# Changing a minibinder against a thioesterase domain-containing protein

The target, a thioesterase domain-containing protein from Ectothiorhodospiraceae: MRSSQPPPIPGWQKRLRRSNLLRLWVARVFFRSIPHGRYIKLKPIGYRGRELTARMPYQEALIGNLETGALHSGAITALVDQTSGAAASLAVYPPSMVATLDLRLDYLRPAKAGAAIYACAEAYRVTKRIVFVRCTAHDGDREDPIAVGMSSFMRNGPIVKNPLRRLFRKKR

The starting binder, 83 residues long: MEYPRRRLEDLVEELNELIEDLGLPVTVKARLNDKGIVDVWVSVKGKGTFYKAFPFDENVTIDEILYMVSDFVFDVVYKFFLQ

In silico complex, binder last:
């Protein structure tokens, strides 16, 4: 007798694992469900492998240092947290809302004035309760980050309704 | 402009396949015309057809255009089915 196998993954879940377009659409749903992220205009822009990238445009309202024009570190933290949360949400099946347990972000230098900020996040470990994410932030050059970090997210308990479930229906 | 047209056609095909897999009554059409404009039509059964144009010139890459096209299609789908 064969050992028990995990239940078959529904076709849309297999497609979600393989399709960057579908993953980006799910990330867009996640980003639209968070009012603060919409207010500071955070947008997911794509995938490279399993790494989600999101963008925060430069905004004078978010300047934290008026002498240099550098963006407030709290806005960069918000971008990193939301991007990492989206990556964590997409690493579970079905995609679910998550809650931040821990976020550690090392700020390496101030962002350049006038530049949009990018956060690049990848879930690297998934347990029954926790998703672990690595993230970097940069201001236009991925090889010259302004911040690097690690985070963990609690999966919300039992599956409940969330906006991401509307994207996925059983095929008939 | 063979390469940008092929990239746009590939995206539209992928979008329509995704939409069909999701069971949504939506069809996407797009073209890059001779004036360098990408026209996009998103038809929603029972609601109408939604249109947007994207100039494709030397100030924008094909990847940026494809992102904007995908984002527009998503916006229409979101409005009617994902809110």
């Amino acid at each position: 007798m064969r050992s028990s196998q995990p239940p078959p993954i529904p076709g849309w879940q297999k497609r979600l694992r393989r399709s960057n377009l579908l993953r980006l659409w799910v990330a867009r749903v996640f980003f639209r469900s968070i009012p603060h992220g919409r207010y500071i205009k955070l947008k997911p822009i794509g995938y490279r492998g399993r790494e989600l990238t999101a963008r925060m445009p430069y905004q004078e309202a978010l300047i934290g240092n008026l002498e240099t024009g550098a963006l407030h570190s709290g806005a960069i933290t918000a971008l990193v947290d939301q991007t990492s949360g989206a990556a964590a949400s997409l690493a579970v099946y079905p995609p679910s809302m998550v809650a931040t347990l821990d976020l550690r972000l090392d700020y390496l230098r101030p962002a350049k004035a006038g530049a949009a900020i990018y956060a690049c996040a990848e879930a690297y470990r998934v347990t029954k309760r926790i998703v672990f994410v690595r993230c970097t932030a940069h201001d236009g050059d991925r090889e010259d980050p302004i911040a690097v970090g690690m985070s963990s997210f609690m999966r919300n308990g039992p599956i409940v309704k969330n906006p991401l479930r509307r994207l996925f229906r059983k095929k008939r | 402009m063979e390469y940008p047209r092929r990239r746009l056609e590939d995206l539209v095909e992928e979008l329509n396949e995704l939409i069909e897999d999701l069971g949504l009554p939506v069809t996407v059409k797009a073209r890059l015309n001779d004036k360098g404009i990408v026209d996009v039509w998103v038809s929603v059964k029972g609601k109408g057809t939604f249109y947007k144009a994207f100039p494709f010139d030397e100030n924008v890459t094909i990847d940026e255009i494809l992102y904007m096209v995908s984002d527009f299609v998503f916006d229409v789908v979101y409005k009617f089915f994902l809110q």

The site lies mainly along a helical stretch of the target, where hydrophobic L21, L22, W25 and V29 sit among positively charged R17, R18, R28 and R32. Strand residues K43, P44 and I45 and a segment around L167 lie nearby. The binder meets this surface with its first and second helices.

All structures and outcomes here are computed predictions, with no laboratory measurement behind them. Each variant is made from, and compared with, the best design so far, called the baseline.

1. What do V73D and F81E do in the binder's second helix? They make the modelled interaction much weaker, and the binder has no reliable placement. V73 originally rests against target W25, while F81 has no steady partner. Putting a charge against the tryptophan ring is the likelier cause, though neither change is tested alone.

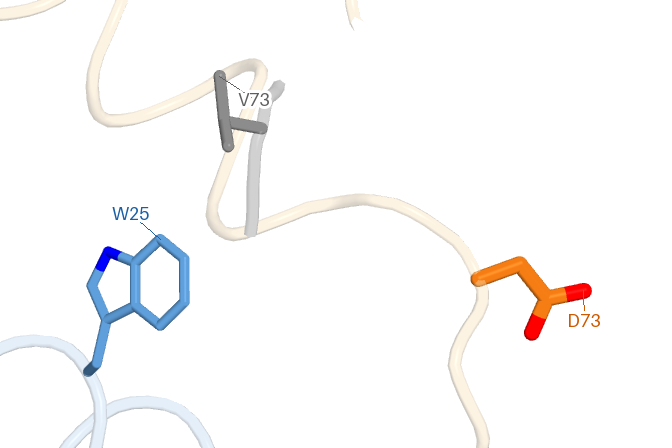
V73D beside target W25, with the old side chain gray, the new one orange and the target blue. These views use one predicted model apiece and draw its polar contacts as dashes; the discussion ignores those that don't recur across predictions.

2. How does the binder fare with E14M, L22R and L82F? The modelled interaction weakens sharply. M14 lies against target R17 and R18, R22 reaches target R166, L167 and R169, and F82 meets target P163, R166 and L167. These added contacts do not explain the loss, although R22 may be repelled by the target arginines beside it.

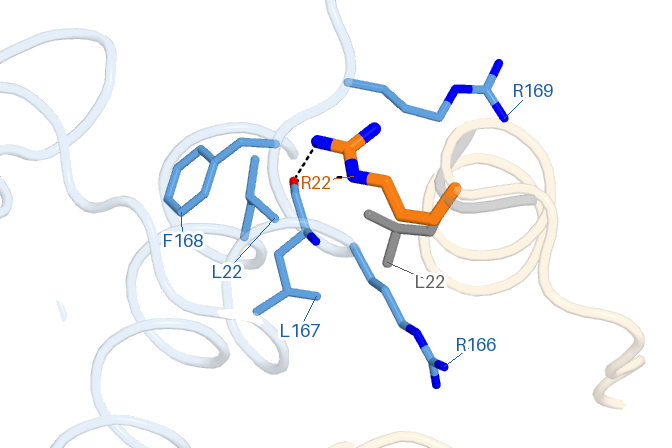
L22R with target L22, R166, L167 and R169.

3. What follows from S70D and D71E in the second helix? The modelled interaction gets stronger, and this variant becomes the baseline. S70 hydrogen bonds to target W25 and R28, whereas D70 keeps the bond to W25 and forms a salt bridge with R28. The longer E71 moves its salt bridge from target R28 to K43. Pairing with both positive groups plausibly accounts for the gain.

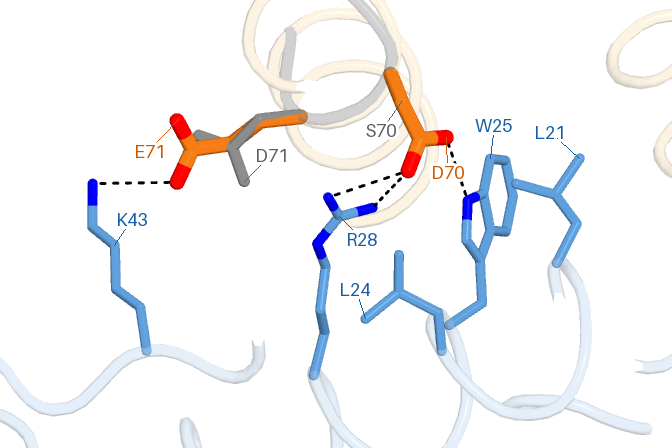
S70D and D71E with target W25, R28 and K43.

4. What happens with E14D, E17F and D70E? The modelled interaction strengthens, so all three changes enter the baseline. In the first helix, D14 forms salt bridges with target R17 and R18, and F17 lies against R18, whose salt bridge passes from binder E17 to E13. E70 keeps its bonds to target W25 and R28, and its extra length also meets L21. Better charge pairing and packing may both contribute.

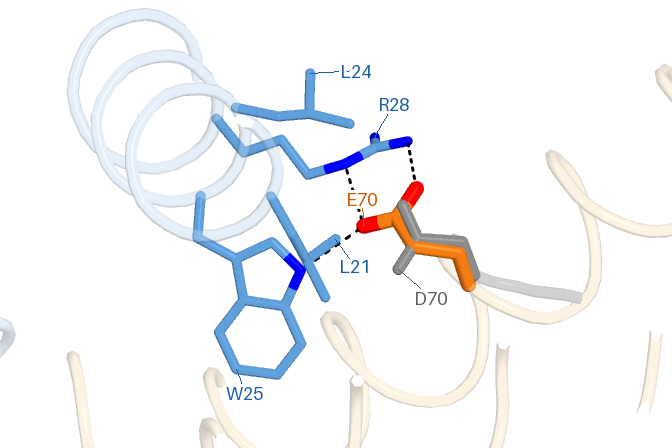
D70E with target L21, W25 and R28.

5. Where do L15A and E71V lead? To a far weaker modelled interaction, with no dependable pose. Alanine removes most of a side chain that covers target L21 and W25. Valine cannot replace the salt bridges that E71 makes in this baseline with both R28 and K43 of the target. Either loss could be responsible.

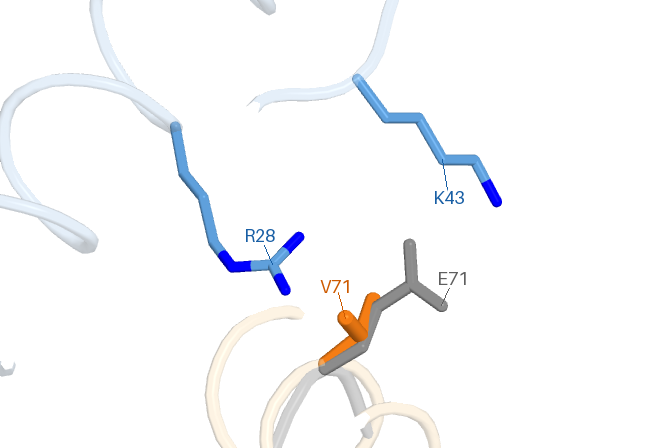
E71V with target R28 and K43.

6. What comes of F17R, E71Y and Y78W? The modelled interaction is much weaker, and the binder sits differently. Binder position 17 loses target R18, Y71 trades salt bridges for target V29, I159 and P163, and W78 moves from target V29 and R32 to a patch around Y93. Lost charge pairing and added bulk may disfavor the earlier arrangement.

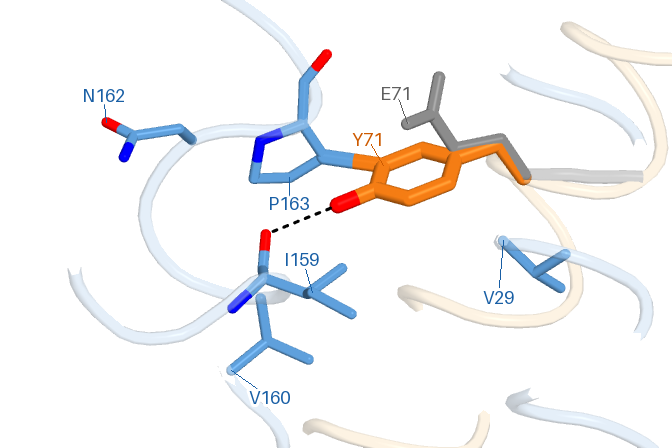
E71Y with target V29, I159 and P163.

7. How do E13W and E70V affect the design? They greatly weaken the modelled interaction and alter the pose. The two glutamates form salt bridges with target R18 and R28, but W13 finds no steady partner and V70 only grazes the target around W25 and V29. The acids probably help hold the binder in register.

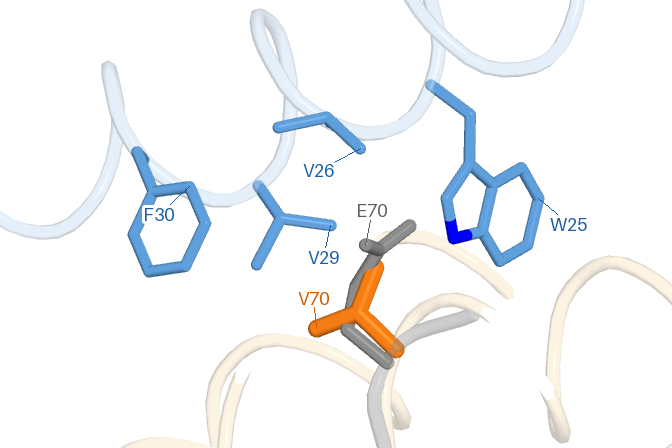
E70V with target W25, V26, V29 and F30.

8. What about D14E, L15D and L22V, all in the first helix? A large drop in the modelled interaction follows, leaving the binder's position uncertain. In the baseline, binder L15 covers target L21 and W25, and binder L22 touches W25 and L167. Charging one and shortening the other probably spoils this hydrophobic patch, while E14 at least retains the charge facing target R17 and R18.

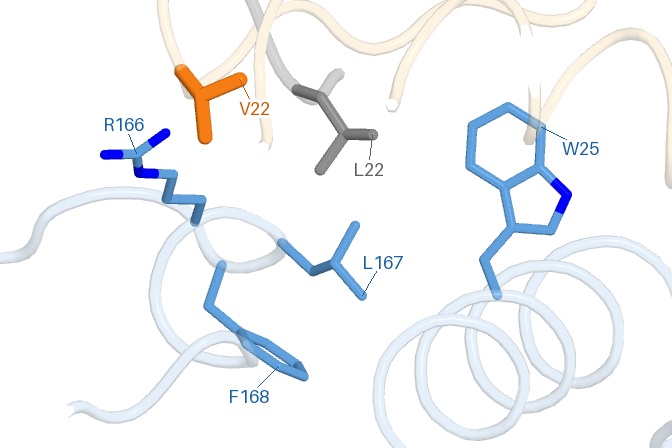
L22V with target W25, R166 and L167.

9. What is the effect of D21E, L22F and F74D? The modelled interaction becomes far weaker, and no clear pose emerges. Binder F74 spans target W25, R28, V29 and R32, a broad surface that a small aspartate is unlikely to cover. The larger F22 may also crowd target W25 and L167, whereas D21 has only a glancing contact with target R169 to lose.

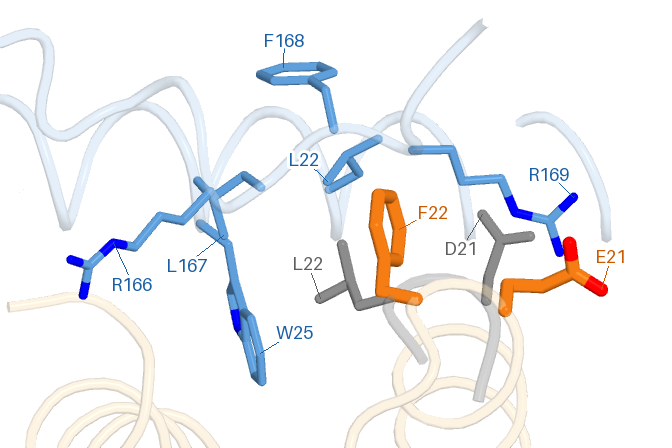
L22F and D21E with target W25, L167 and R169.

10. How does the pair E70R and F74M fare? It weakens the modelled interaction severely, with no trustworthy placement. Arginine puts a positive charge where E70 pairs with target R28, so repulsion is likely. Methionine remains hydrophobic but lacks the flat ring that F74 sets between target W25 and R32.

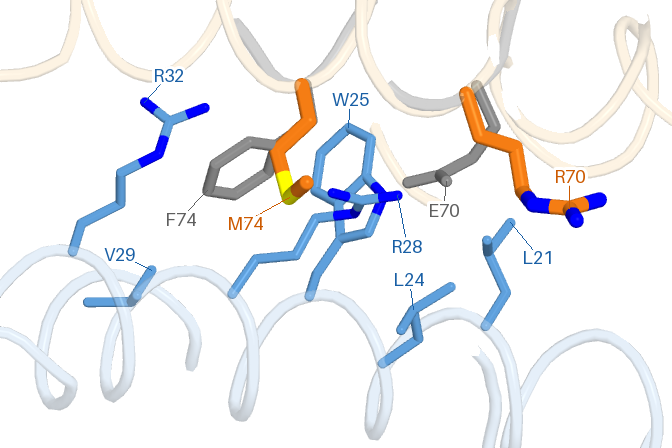
F74M and E70R with target W25, R28, V29 and R32.

11. What do E13K, E71D and D75N bring? The modelled interaction gets weaker, though less drastically. K13 loses the salt bridge to target R18, the shorter D71 keeps target R28 but not K43, and N75 holds target R32 by a hydrogen bond in place of a salt bridge. Binder Y67 also loses target R28. Reduced charge pairing across the site is a reasonable explanation.

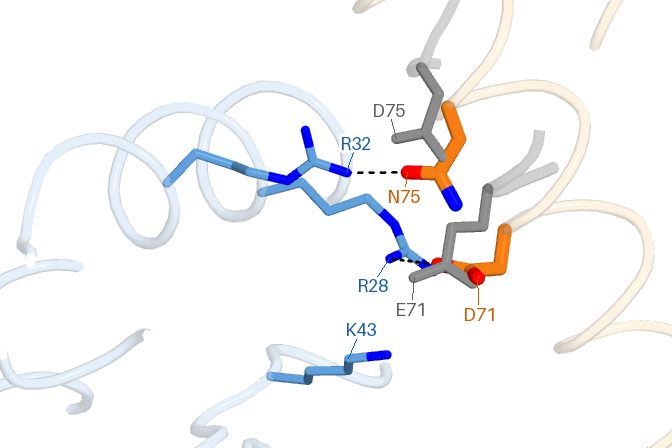
E71D and D75N with target R28, R32 and K43.

12. What results from E70I and F74L? The modelled interaction falls steeply, and the binder cannot be placed with confidence. Isoleucine can make neither of the polar bonds that E70 forms with target W25 and R28. Leucine offers less surface than F74 to target W25, R28, V29 and R32, so both changes may cost something.

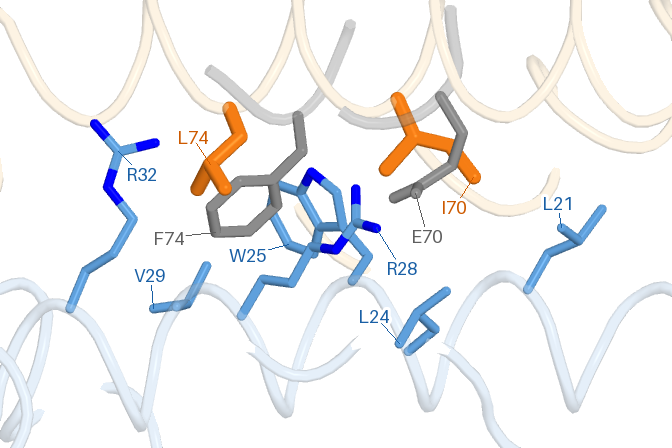
F74L and E70I with target L21, W25, R28 and R32.

13. What if F74L is paired with F81M? The modelled interaction is again much weaker and the pose unresolved, even with E70 intact. Baseline F81 bonds to target R166 through its backbone, which methionine could also do. Suspicion therefore falls on losing the F74 ring, although F81M cannot be excluded.

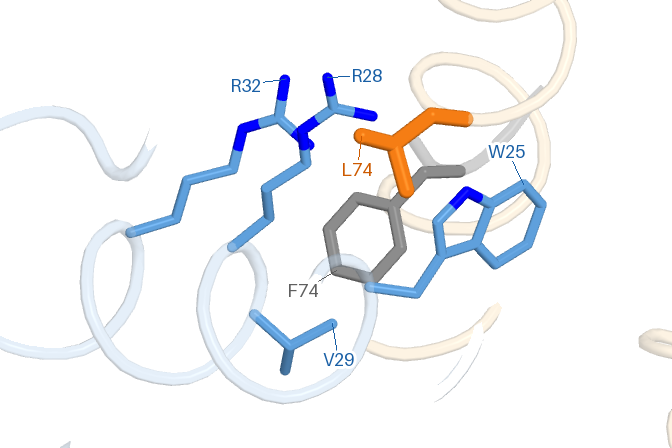
F74L with target W25, R28, V29 and R32.

14. How does the design respond to E13D, L18K and L82F? Its modelled interaction weakens greatly, without a reliable pose. Binder L18 nestles against target L21, L22 and W25, probably a poor setting for a charged lysine. The shorter D13 may also reach target R18 less easily, and F82 adds bulk near target L167.

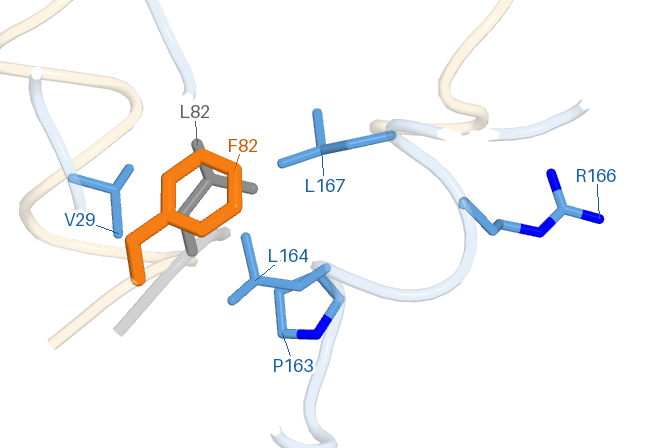
L82F with target V29, P163, R166 and L167.

15. What do I19V and L82F do together? The modelled interaction stays about the same, and the baseline is kept. V19 preserves the contact with target W25, F82 extends from target L167 to V29 and R166, and binder Y67 loses its hydrogen bond to target R28. L82F appears tolerable, which points toward its companion changes as the trouble in variants 2 and 14.

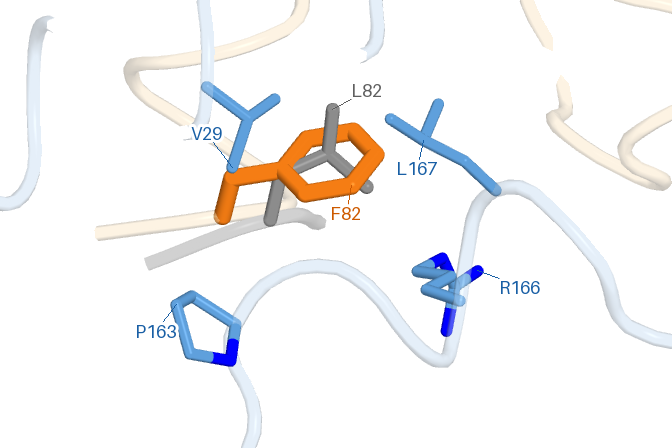
L82F beside target V29, R166 and L167.

16. What happens with D10S, F17I and E70L? The modelled interaction gets much weaker, and the binder shifts. S10 and I17 have no steady partners, where D10 brushes target R17 and F17 rests on target R18. L70 meets target L21 and W25 but loses the salt bridge to R28, suggesting that hydrophobic contact is no substitute for the acid.

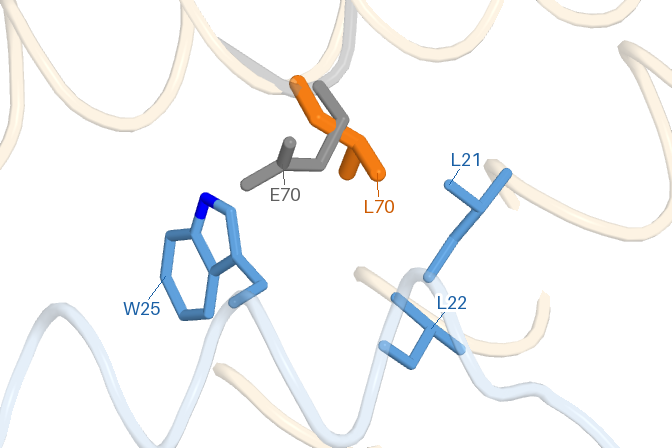
E70L with target L21, L22 and W25.

The best design overall is variant 4, whose modelled interaction is far stronger than that of the start and whose interface is predicted with confidence. Relative to the start, it carries E14D, E17F, S70E and D71E.

Its sequence: MEYPRRRLEDLVEDLNFLIEDLGLPVTVKARLNDKGIVDVWVSVKGKGTFYKAFPFDENVTIDEILYMVEEFVFDVVYKFFLQ

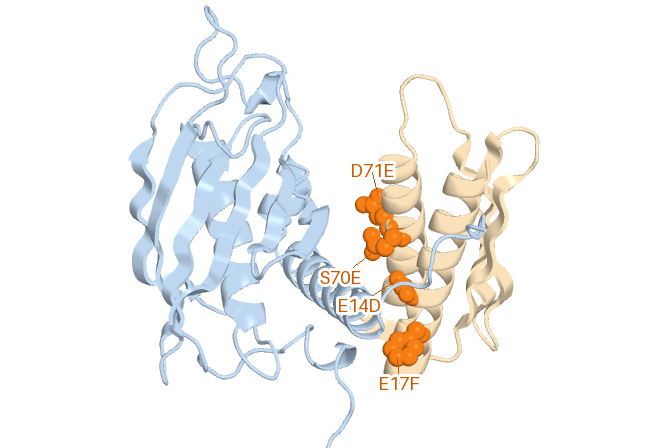
The whole final complex, with the target pale blue, the binder pale orange and the side chains that differ from the start as orange spheres.

The predictions favor a binder that surrounds target W25 and its neighbors with hydrophobic side chains: L15, L18, I19 and L22 from the binder's first helix, and V73, F74 and V77 from its second. An aromatic ring appears preferred at binder position 74, while positions 19 and 82 seem to tolerate modest hydrophobic swaps.

Around that core, the predictions favor acids that meet the target's positive charges. Binder E13 pairs with target R18, D14 with R17 and R18, E70 with R28, E71 with R28 and K43, and D75 with R32. The rings of binder F17, Y67 and Y78 lie against target R18, R28 and R32, respectively.

Because every variant combines changes, these preferences are inferences. They argue against charging the hydrophobic core, shrinking binder L15 or F74, and replacing the acids at binder positions 70 and 71 with uncharged or positive side chains.